The target is a PKD domain-containing protein from Bacteroidota, possibly a single domain of it: MMKKIYYPVLFLAMCASIVACKKDEPVEIVSLSKPGQEFYYGEKVPVWAATSGDLHDVTYSWTATGGTFDGWRTQNLFENLWIAPVTPGEYTITATAKNGKNTSSRSTVMKVVRYFFDEFQDAFTTAGGGWAESNINRTLVANTDPKKSIMEFDAKDTNIPTFRRPLNVVPLKIPFSVSAEFGWKKSFRANEPITFSMIFEQPEANPSFPYLREIRWEIYPTVGGTGNNYRIRFSTAVPQIGGSEQFSENGNTAATLPKPLPLLNPVTGRLPAFAMASGAEQKITFSVDANHVFHAYVGGQLWFTSTGIKDWLAYAKATYAGFQDPVAKEFRLTIPAKQNTNATSSTVFLNSVYIVNDGSILK

The starting design is a helical minibinder of 74 residues: SALIYLINLIRIIISGVEDKIIEKSYRLTLAEAKKLSKKEKEDFIKEVNAALKQFKNHPKVQKYLNKLIKDTRA

Modelled complex:
């Protein structure tokens, strides 16, 4: 698995001072940096040509065998945005620096793939890397493993903290899979979950049919008594009768949804407990395959399946004219809010997130 | 300007190149910093300190930028 190396772009200098002076040192591009090795199609990728030598009158040109360069930025001496093409494959970008008679060129290979990933490594920063946040603090923390970074999260206040990845660059339909490597460092109170969600689009402004709203995996680091340490929930909206429906599957039973949708294949029996020690890392994966079957994996091992989404989709397609298949809109981490403004927050960390647009499970 | 040299110095350091290359960029950055007025040096050092905070977990950035502050003031 390739680590995505992403260094923040330092915003210290806003303009080059134009000074006519003699050039004593030849320019040289000593590295052409990028925030990883693989990119999602259509992604805007910040790139940086770290240059030594006499920088006073240096100019840059950028070329690529595929994709384009975003011209919205003012002319930059040593940075650009490469826009990945829609066709998966390898593309070469080249930066050329020139200061009069001296020229230096350097190239790097950009690999375009069909999956999104983030490994939260220290990298160039010009923006938040496409993640949105509400009521949450985040900190990149040093790791004893030099190939890993840890993004730590805590609640800012008593409002619900979220860390969110919009998925509107590529329409994400069923099948898909999502993997997260994560853990927690401080005690959670009973019934306080770490929540991973896939949020779906409302298919149109005023649908005359129900639609899938959310797939949610709630993980409870602390449970009162001997109960399960997780809950998986599916929720839908039903515009014709107002309100919304949801159904849940967990280690005890699947919850029955109220009208108008019938209970669709509740899971019975006890699922294995899912527990993790403070500071331990765990990998979860959930997917909806091409047959619309939900799968949940822990540590790469199949943990739970459900036909709830499958049966609901079949019912909705057969019952409602104009029914539209679900399209994912956003991946979301939710952590518990503070109990009050003076309370200490629980701490959650992420090592990686992977989202695959064909339902395959990346190991 | 000295700030452009500083940004490129930091980028060179974090790219993982050998010290020989870093030292060349360091010398040029220091030369630009030495041309600054007293007030401009204070502003430059403020930016170097901001970078030290941003890269607190990067040993080579710490090494070279702390040296840069010392040498700029000398």
């Amino acid at each position: 698995m390739m680590k995505k190396i992403y260094y923040p772009v330092l915003f210290l200098a806003m303009c080059a001072s134009i000074v006519a002076c003699k050039k004593d040192e030849p320019v040289e591009i000593v590295s052409l940096s990028k925030p990883g090795q693989e990119f999602y199609y259509g992604e805007k990728v910040p790139v940086w040509a770290a240059t030594s030598g006499d920088l006073h009158d240096v100019t840059y040109s950028w070329t690529a065998t595929g994709g384009t360069f975003d011209g919205w930025r003012t002319q930059n001496l040593f940075e650009n945005l490469w826009i990945a093409p829609v066709t998966p494959g390898e593309y070469t970008i080249t930066a050329t620096a020139k200061n009069g008679k001296n020229t230096s060129s350097r190239s790097t290979v950009m690999k375009v793939v069909r999956y999104f990933f983030d490994e939260f490594q220290d990298a160039f920063t010009t923006a938040g890397g496409g993640w949105a946040e509400s009521n949450i603090n985040r900190t990149l923390v040093a790791n004893t493993d030099p190939k890993k970074s840890i993004m730590e999260f805590d609640a800012k206040d008593t409002n619900i903290p979220t860390f969110r990845r919009p998925l509107n660059v590529v329409p994400l339909k069923i099948p898909f899979s999502v993997s997260a490597e994560f853990g927690w460092k401080k005690s959670f109170r009973a019934n306080e979950p770490i929540t991973f969600s896939m949020i779906f689009e409302q298919p149109e402004a005023n649908p005359s049919f129900p639609y899938l709203r959310e797939i949610r995996w709630e993980i409870y680091p602390t449970v009162g008594g001997t109960g399960n340490n997780y809950r998986i929930r599916f929720s839908t909206a039903v515009p014709q009768i107002g309100g919304s429906e949801q159904f849940s599957e967990n280690g005890n039973t699947a919850a029955t949804l109220p009208k108008p949708l019938p209970l669709l294949n509740p899971v019975t029996g006890r699922l294995p407990a899912f527990a993790m020690a403070s500071g331990a890392e765990q990998k979860i994966t959930f997917s909806v395959d091409a047959n619309h079957v939900f799968h949940a994996y822990v540590g790469g091992q199949l943990w739970f399946t459900s036909t709830g989404i499958k049966d609901w989709l079949a019912y909705a397609k057969a019952t409602y004219a104009g029914f539209q298949d679900p399209v994912a809109k956003e991946f979301r981490l939710t952590i518990p809010a503070k109990q009050n403004t003076n309370a200490t927050s629980s701490t959650v960390f992420l090592n990686s997130v992977y989202i695959v647009n064909d339902g395959s499970i990346l190991k | 300007s000295a700030l452009i040299y500083l940004i490129n110095l930091i980028r060179i350091i974090i790219s993982g190149v050998e010290d020989k290359i870093i030292e060349k960029s360091y010398r040029l950055t220091l030369a630009e910093a030495k041309k600054l007025s007293k007030k401009e040096k204070e502003d430059f050092i403020k930016e170097v300190n901001a970078a030290l905070k941003q890269f607190k977990n990067h040993p080579k950035v710490q090494k070279y930028l702390n040296k840069l502050i010392k040498d700029t003031r000398a």

All structures and binding outcomes here come from computation, and none has been measured. The site combines target strand residues, including V30, W48, A50, T51 and S52, with loop residues G53 to H56 and F78. The binder meets it mainly through helix 1, with some contact from helix 2. Each mutant is compared with the parent sequence, meaning the best design up to that point.

Q: What does V17F, in the loop after binder helix 1, do to predicted binding?

A: It is expected to hurt badly. Binder V17 only grazes target V30, and with phenylalanine the model cannot place the binder reliably. The ring may be too bulky for this loop, but so slight an original contact does not explain so large a loss.

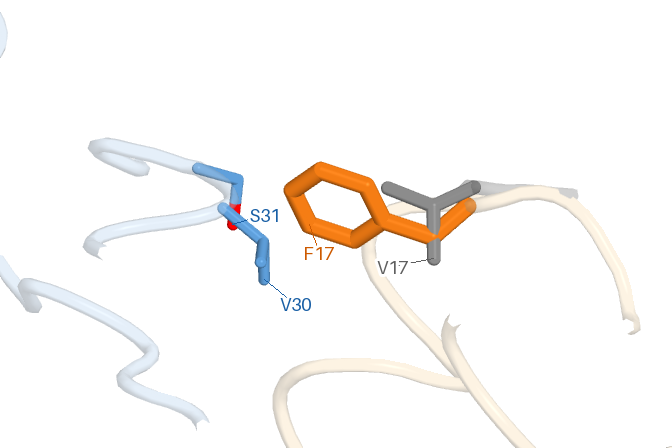
V17F laid onto the parent's pose near target V30 and S31, with the old side chain gray, the new one orange and target residues blue. Here and below, any dashes link polar atoms that lie close in one sampled model; the text goes by what most predictions agree on, which may be fewer bonds.

Q: How does the binder fare with N8D+A51P?

A: It ranks far lower. Binder N8, in helix 1, hydrogen-bonds to the backbone of target T51 and lies against L55 and F78, while binder A51, in helix 3, has no consistent target contact. The mutant has no dependable pose. Aspartate removes the amide's hydrogen-bond donor and brings charge near hydrophobic residues, and proline tends to break helices. Either could be responsible.

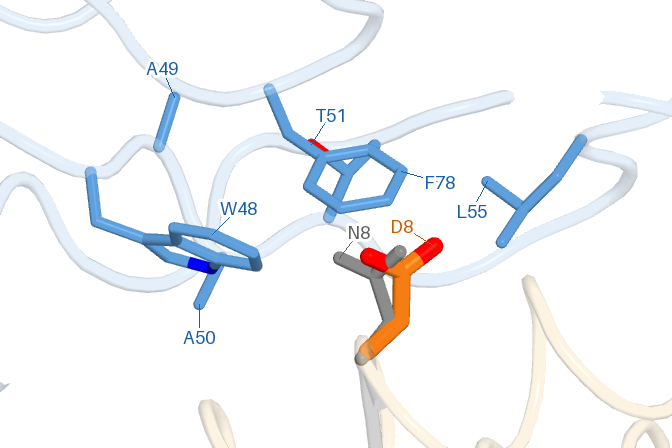
N8D, with the mutant laid onto the parent's pose, near target A50, T51, L55 and F78.

Q: What follows from I4M, near the start of binder helix 1?

A: The mutant comes out behind in the prediction. Binder I4 rests against target A13 and F78, whereas the methionine version yields only an uncertain pose. Both side chains are hydrophobic, which suggests that isoleucine's compact, branched shape matters too.

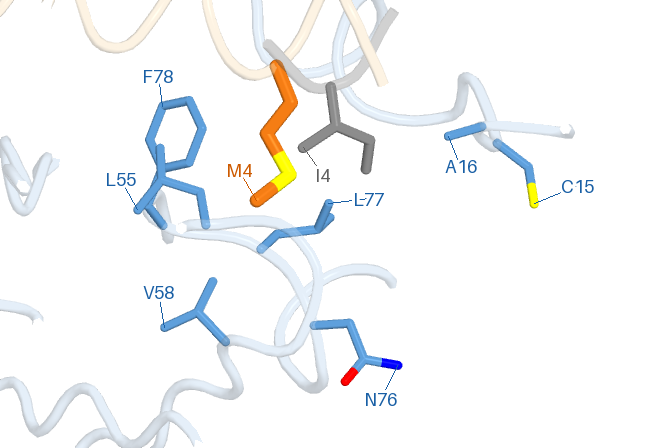
I4M near target L55, V58 and F78.

Q: What about I4W at the same binder position?

A: This ranks lower. Tryptophan keeps the contact with target F78 and reaches L55 and V58 in place of A13. The binder shifts, and its K24 now meets target E25. The large ring may be accommodated only by moving the helix to a less favorable position, so new contacts need not mean a better design.

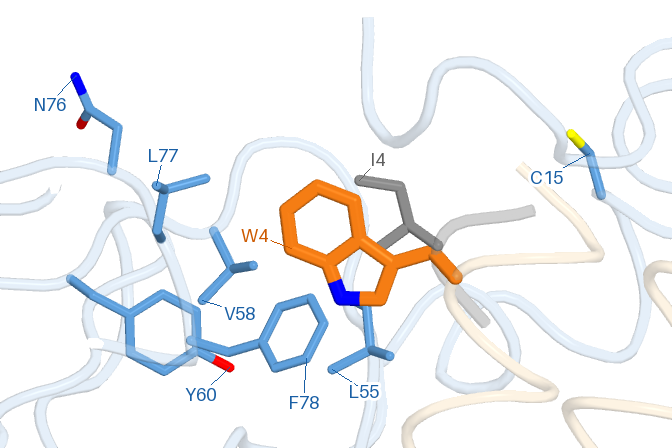
I4W near target L55, V58, Y60 and F78.

Q: How does R11L, further along binder helix 1, compare with the parent sequence?

A: It is expected to help, and R11L is carried forward. Binder R11 lies against target W48 and F124, while leucine sits against W48, A50 and F78. These form a nonpolar patch, which probably suits leucine better than a long, charged arginine that is costly to strip of water. The pose also adjusts, with binder I4 trading target F78 for L55.

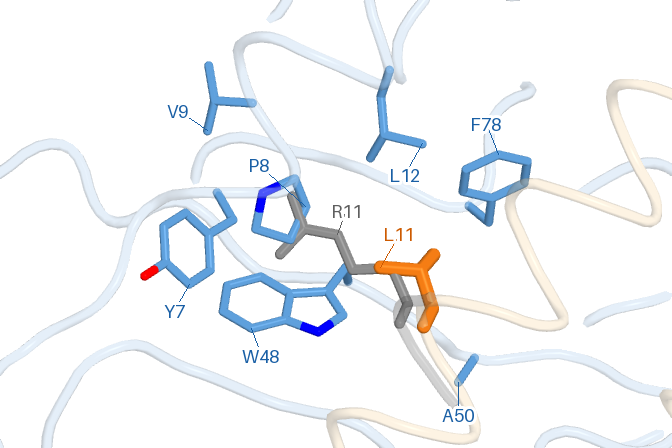
R11L near target W48, A50 and F78.

Q: What is the effect of I21M, in binder helix 2?

A: The mutant falls far behind in the prediction. Binder I21 makes a hydrophobic contact with target V30, and with methionine no trustworthy pose emerges. As at binder position 4, a longer, more flexible side chain seems a poor substitute for isoleucine, although the contacts alone do not account for the size of the drop.

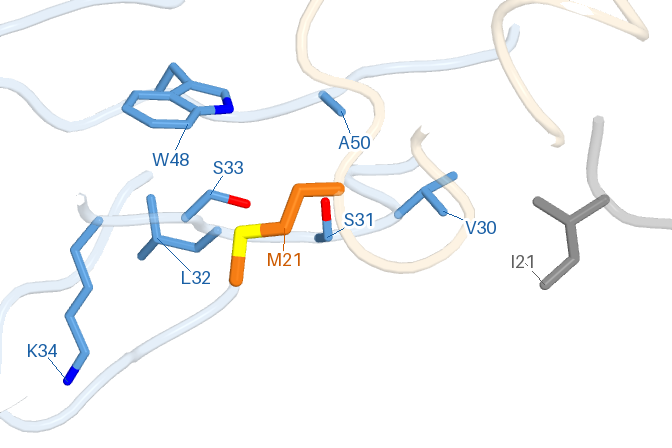
I21M laid onto the parent's pose near target V30, S31, W48 and A50.

Q: Where does I10V, in binder helix 1, rank?

A: It ranks about level with the parent sequence, which is kept. Binder I10 touches target F11, and the shorter valine touches target L10 instead. Both partners lie near the target's N-terminus, outside the main site, so one nonpolar contact may simply be replacing another of similar value.

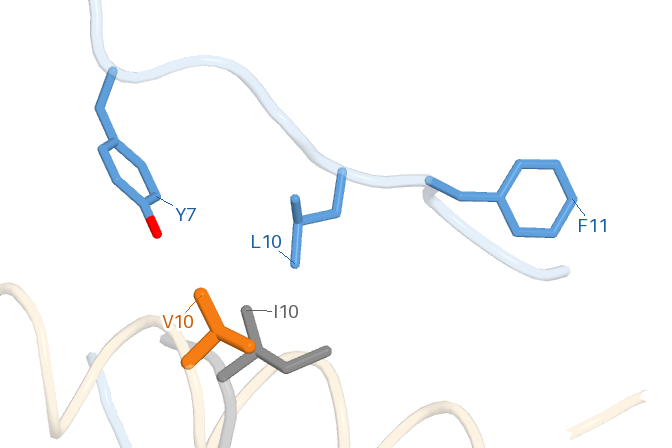
I10V near target Y7, L10 and F11.

Q: What happens with L28D+Q54M, in binder helices 2 and 3?

A: The pair comes out ahead in the prediction, and both mutations join R11L in the parent sequence. Binder L28 lies against target E25 and G53, and the aspartate puts a negative charge near E25, which would normally be unfavorable. Binder Q54 brushes target Y7 and F11, while methionine makes no lasting contact. As the pose moves, binder Y5 loses hydrogen bonds to target D54 and H56, and binder I12 leaves target A50. These changes do not explain the gain, and neither mutation can be credited alone.

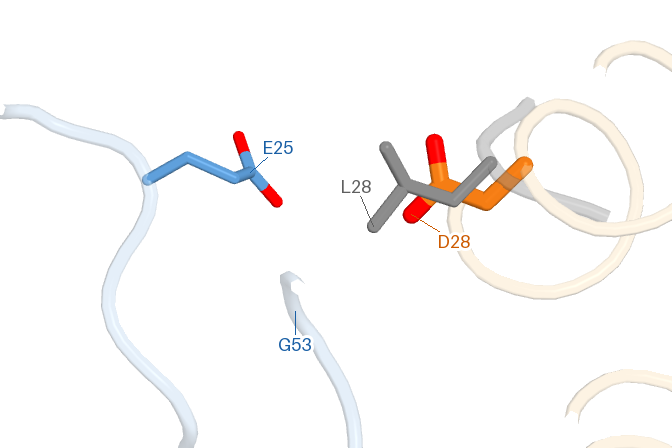
L28D near target E25 and G53.

Q: On this parent sequence, what does I4Q do in binder helix 1?

A: It is expected to hurt. Binder I4 now rests on target L55, whereas glutamine only skims A16, L55 and V58. A polar amide is probably a poor match for these nonpolar neighbors. Together with the methionine and tryptophan mutants, this suggests that the position favors both hydrophobicity and isoleucine's shape.

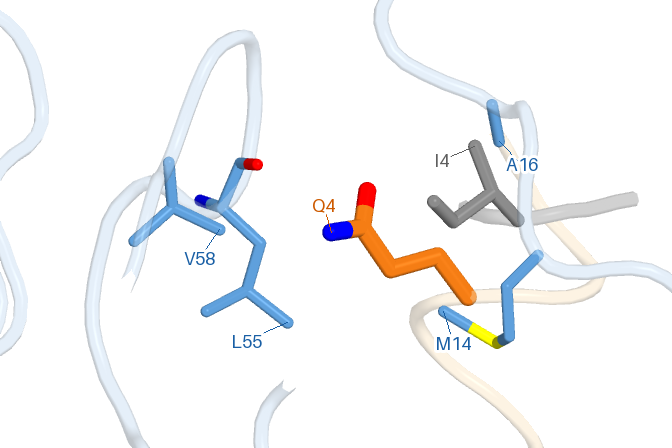
I4Q near target A16, L55 and V58.

Q: How does N8Q, in binder helix 1, turn out?

A: It ranks higher and is added to the parent sequence. Like asparagine, glutamine hydrogen-bonds to the backbone of target T51 and sits against T51 and L55. The binder moves, and its I12 regains contact with target A50. The extra methylene may let the amide keep its bond while the helix settles into a better position.

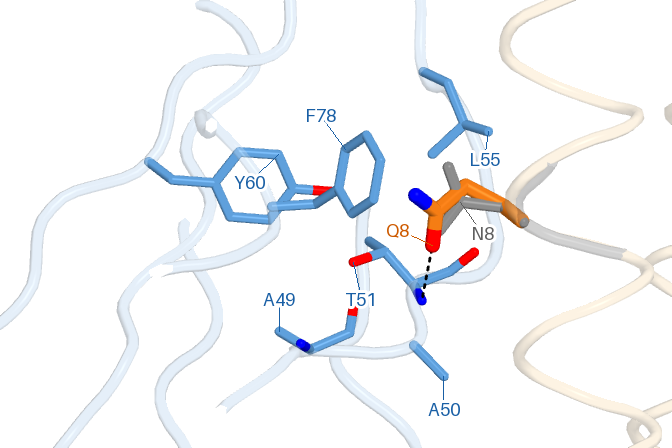
N8Q near target A50, T51, L55 and F78, with the parent laid onto the mutant's pose.

Q: What does the prediction make of I13L, in binder helix 1?

A: The mutant is roughly tied with the parent sequence and is not adopted. Neither isoleucine nor leucine at binder position 13 stays in contact with the target, which probably explains the tolerance. The pose shifts and binder I12 loses target A50, with little effect on the ranking.

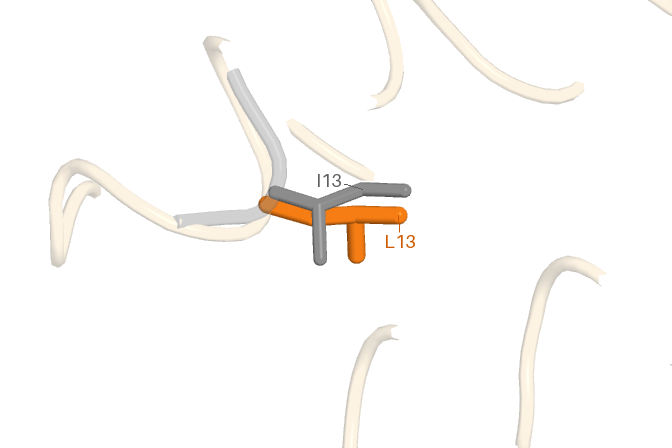
I13L, with no target residue close enough to be drawn.

Q: What comes of Y5L, in binder helix 1?

A: It ranks far lower. Binder Y5 hydrogen-bonds to the backbone of target L55 and lies against L55 and H56, while the leucine mutant cannot be positioned with confidence. Leucine has neither the hydroxyl nor the flat ring, so it likely gives up both the polar anchor and the fit against this loop. The mutant does not show which loss matters more.

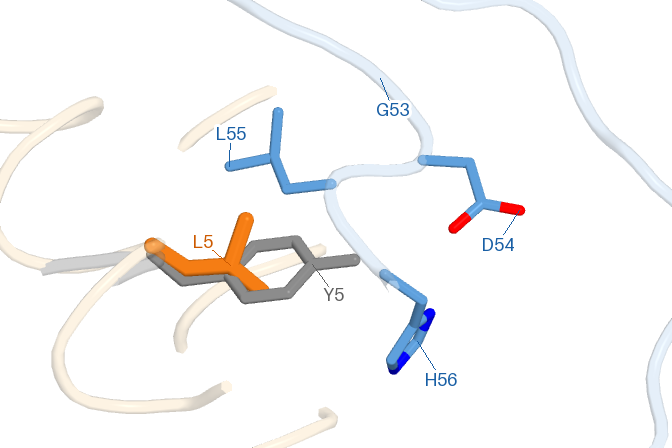
Y5L laid onto the parent's pose near target G53, D54, L55 and H56.

Q: How does K56D, in the loop after binder helix 3, compare?

A: It is expected to make little difference, and the parent sequence stands. Neither the lysine nor the aspartate holds a contact with the target, so the charge reversal probably falls too far from the interface to matter.

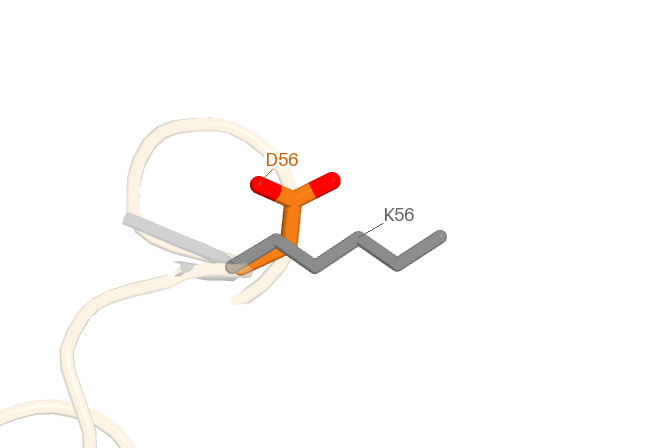
K56D, with no target residue close enough to be drawn.

Q: What does V61S do in binder helix 4?

A: It comes out about even in the prediction and is not kept. The pose shifts, but neither valine nor serine engages the target consistently, which fits a position with little part in the interface.

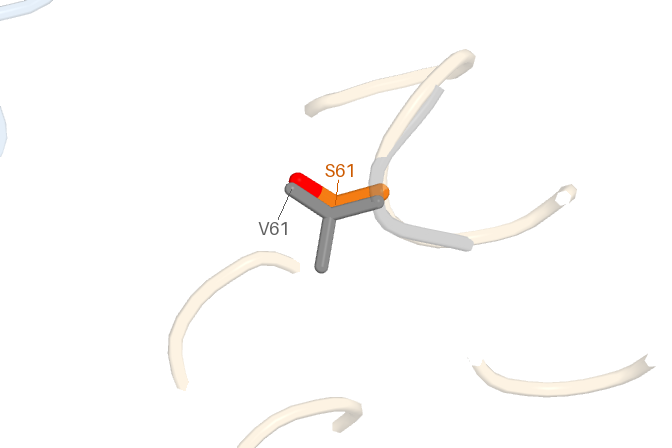
V61S, with the parent laid onto the mutant's pose and no target residue close enough to be drawn.

The best design overall is R11L+L28D+Q54M+N8Q, which ranks far higher than the starting design and has a confidently predicted interface. Its sequence is: SALIYLIQLILIIISGVEDKIIEKSYRDTLAEAKKLSKKEKEDFIKEVNAALKMFKNHPKVQKYLNKLIKDTRA

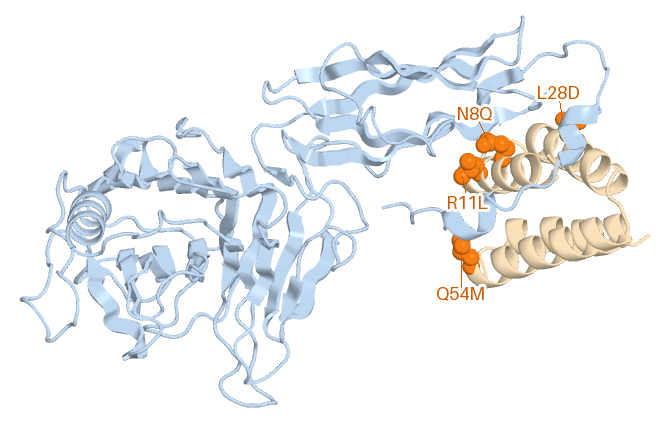
The final complex, with the target pale blue, the binder pale orange and the side chains changed by N8Q, R11L, L28D and Q54M as orange spheres.

For this target, the predictions favor a helix with a mostly hydrophobic face and well-placed hydrogen bonds to the target's backbone. Binder L11 covers target W48, A50 and F78, supported by binder I4 on target L55, binder I7 on target F78, and binder I12 on target V30, A50 and S52. The backbone bonds come from a tyrosine at binder position 5, reaching target L55, and an amide at binder position 8, preferably glutamine, reaching target T51. From helix 2, binder I21 meets target V30 and binder E32 hydrogen-bonds to target H56. Binder positions 7, 12 and 32 are never mutated, so their roles rest on the modelled structure alone.

The predictions argue against methionine, tryptophan or glutamine at binder position 4, leucine at 5, arginine at 11, phenylalanine at 17 and methionine at 21. They disfavor N8D+A51P and favor L28D+Q54M, in each case only as a pair. Binder positions 10, 13, 56 and 61 tolerate the mutations tried but offer no predicted gain.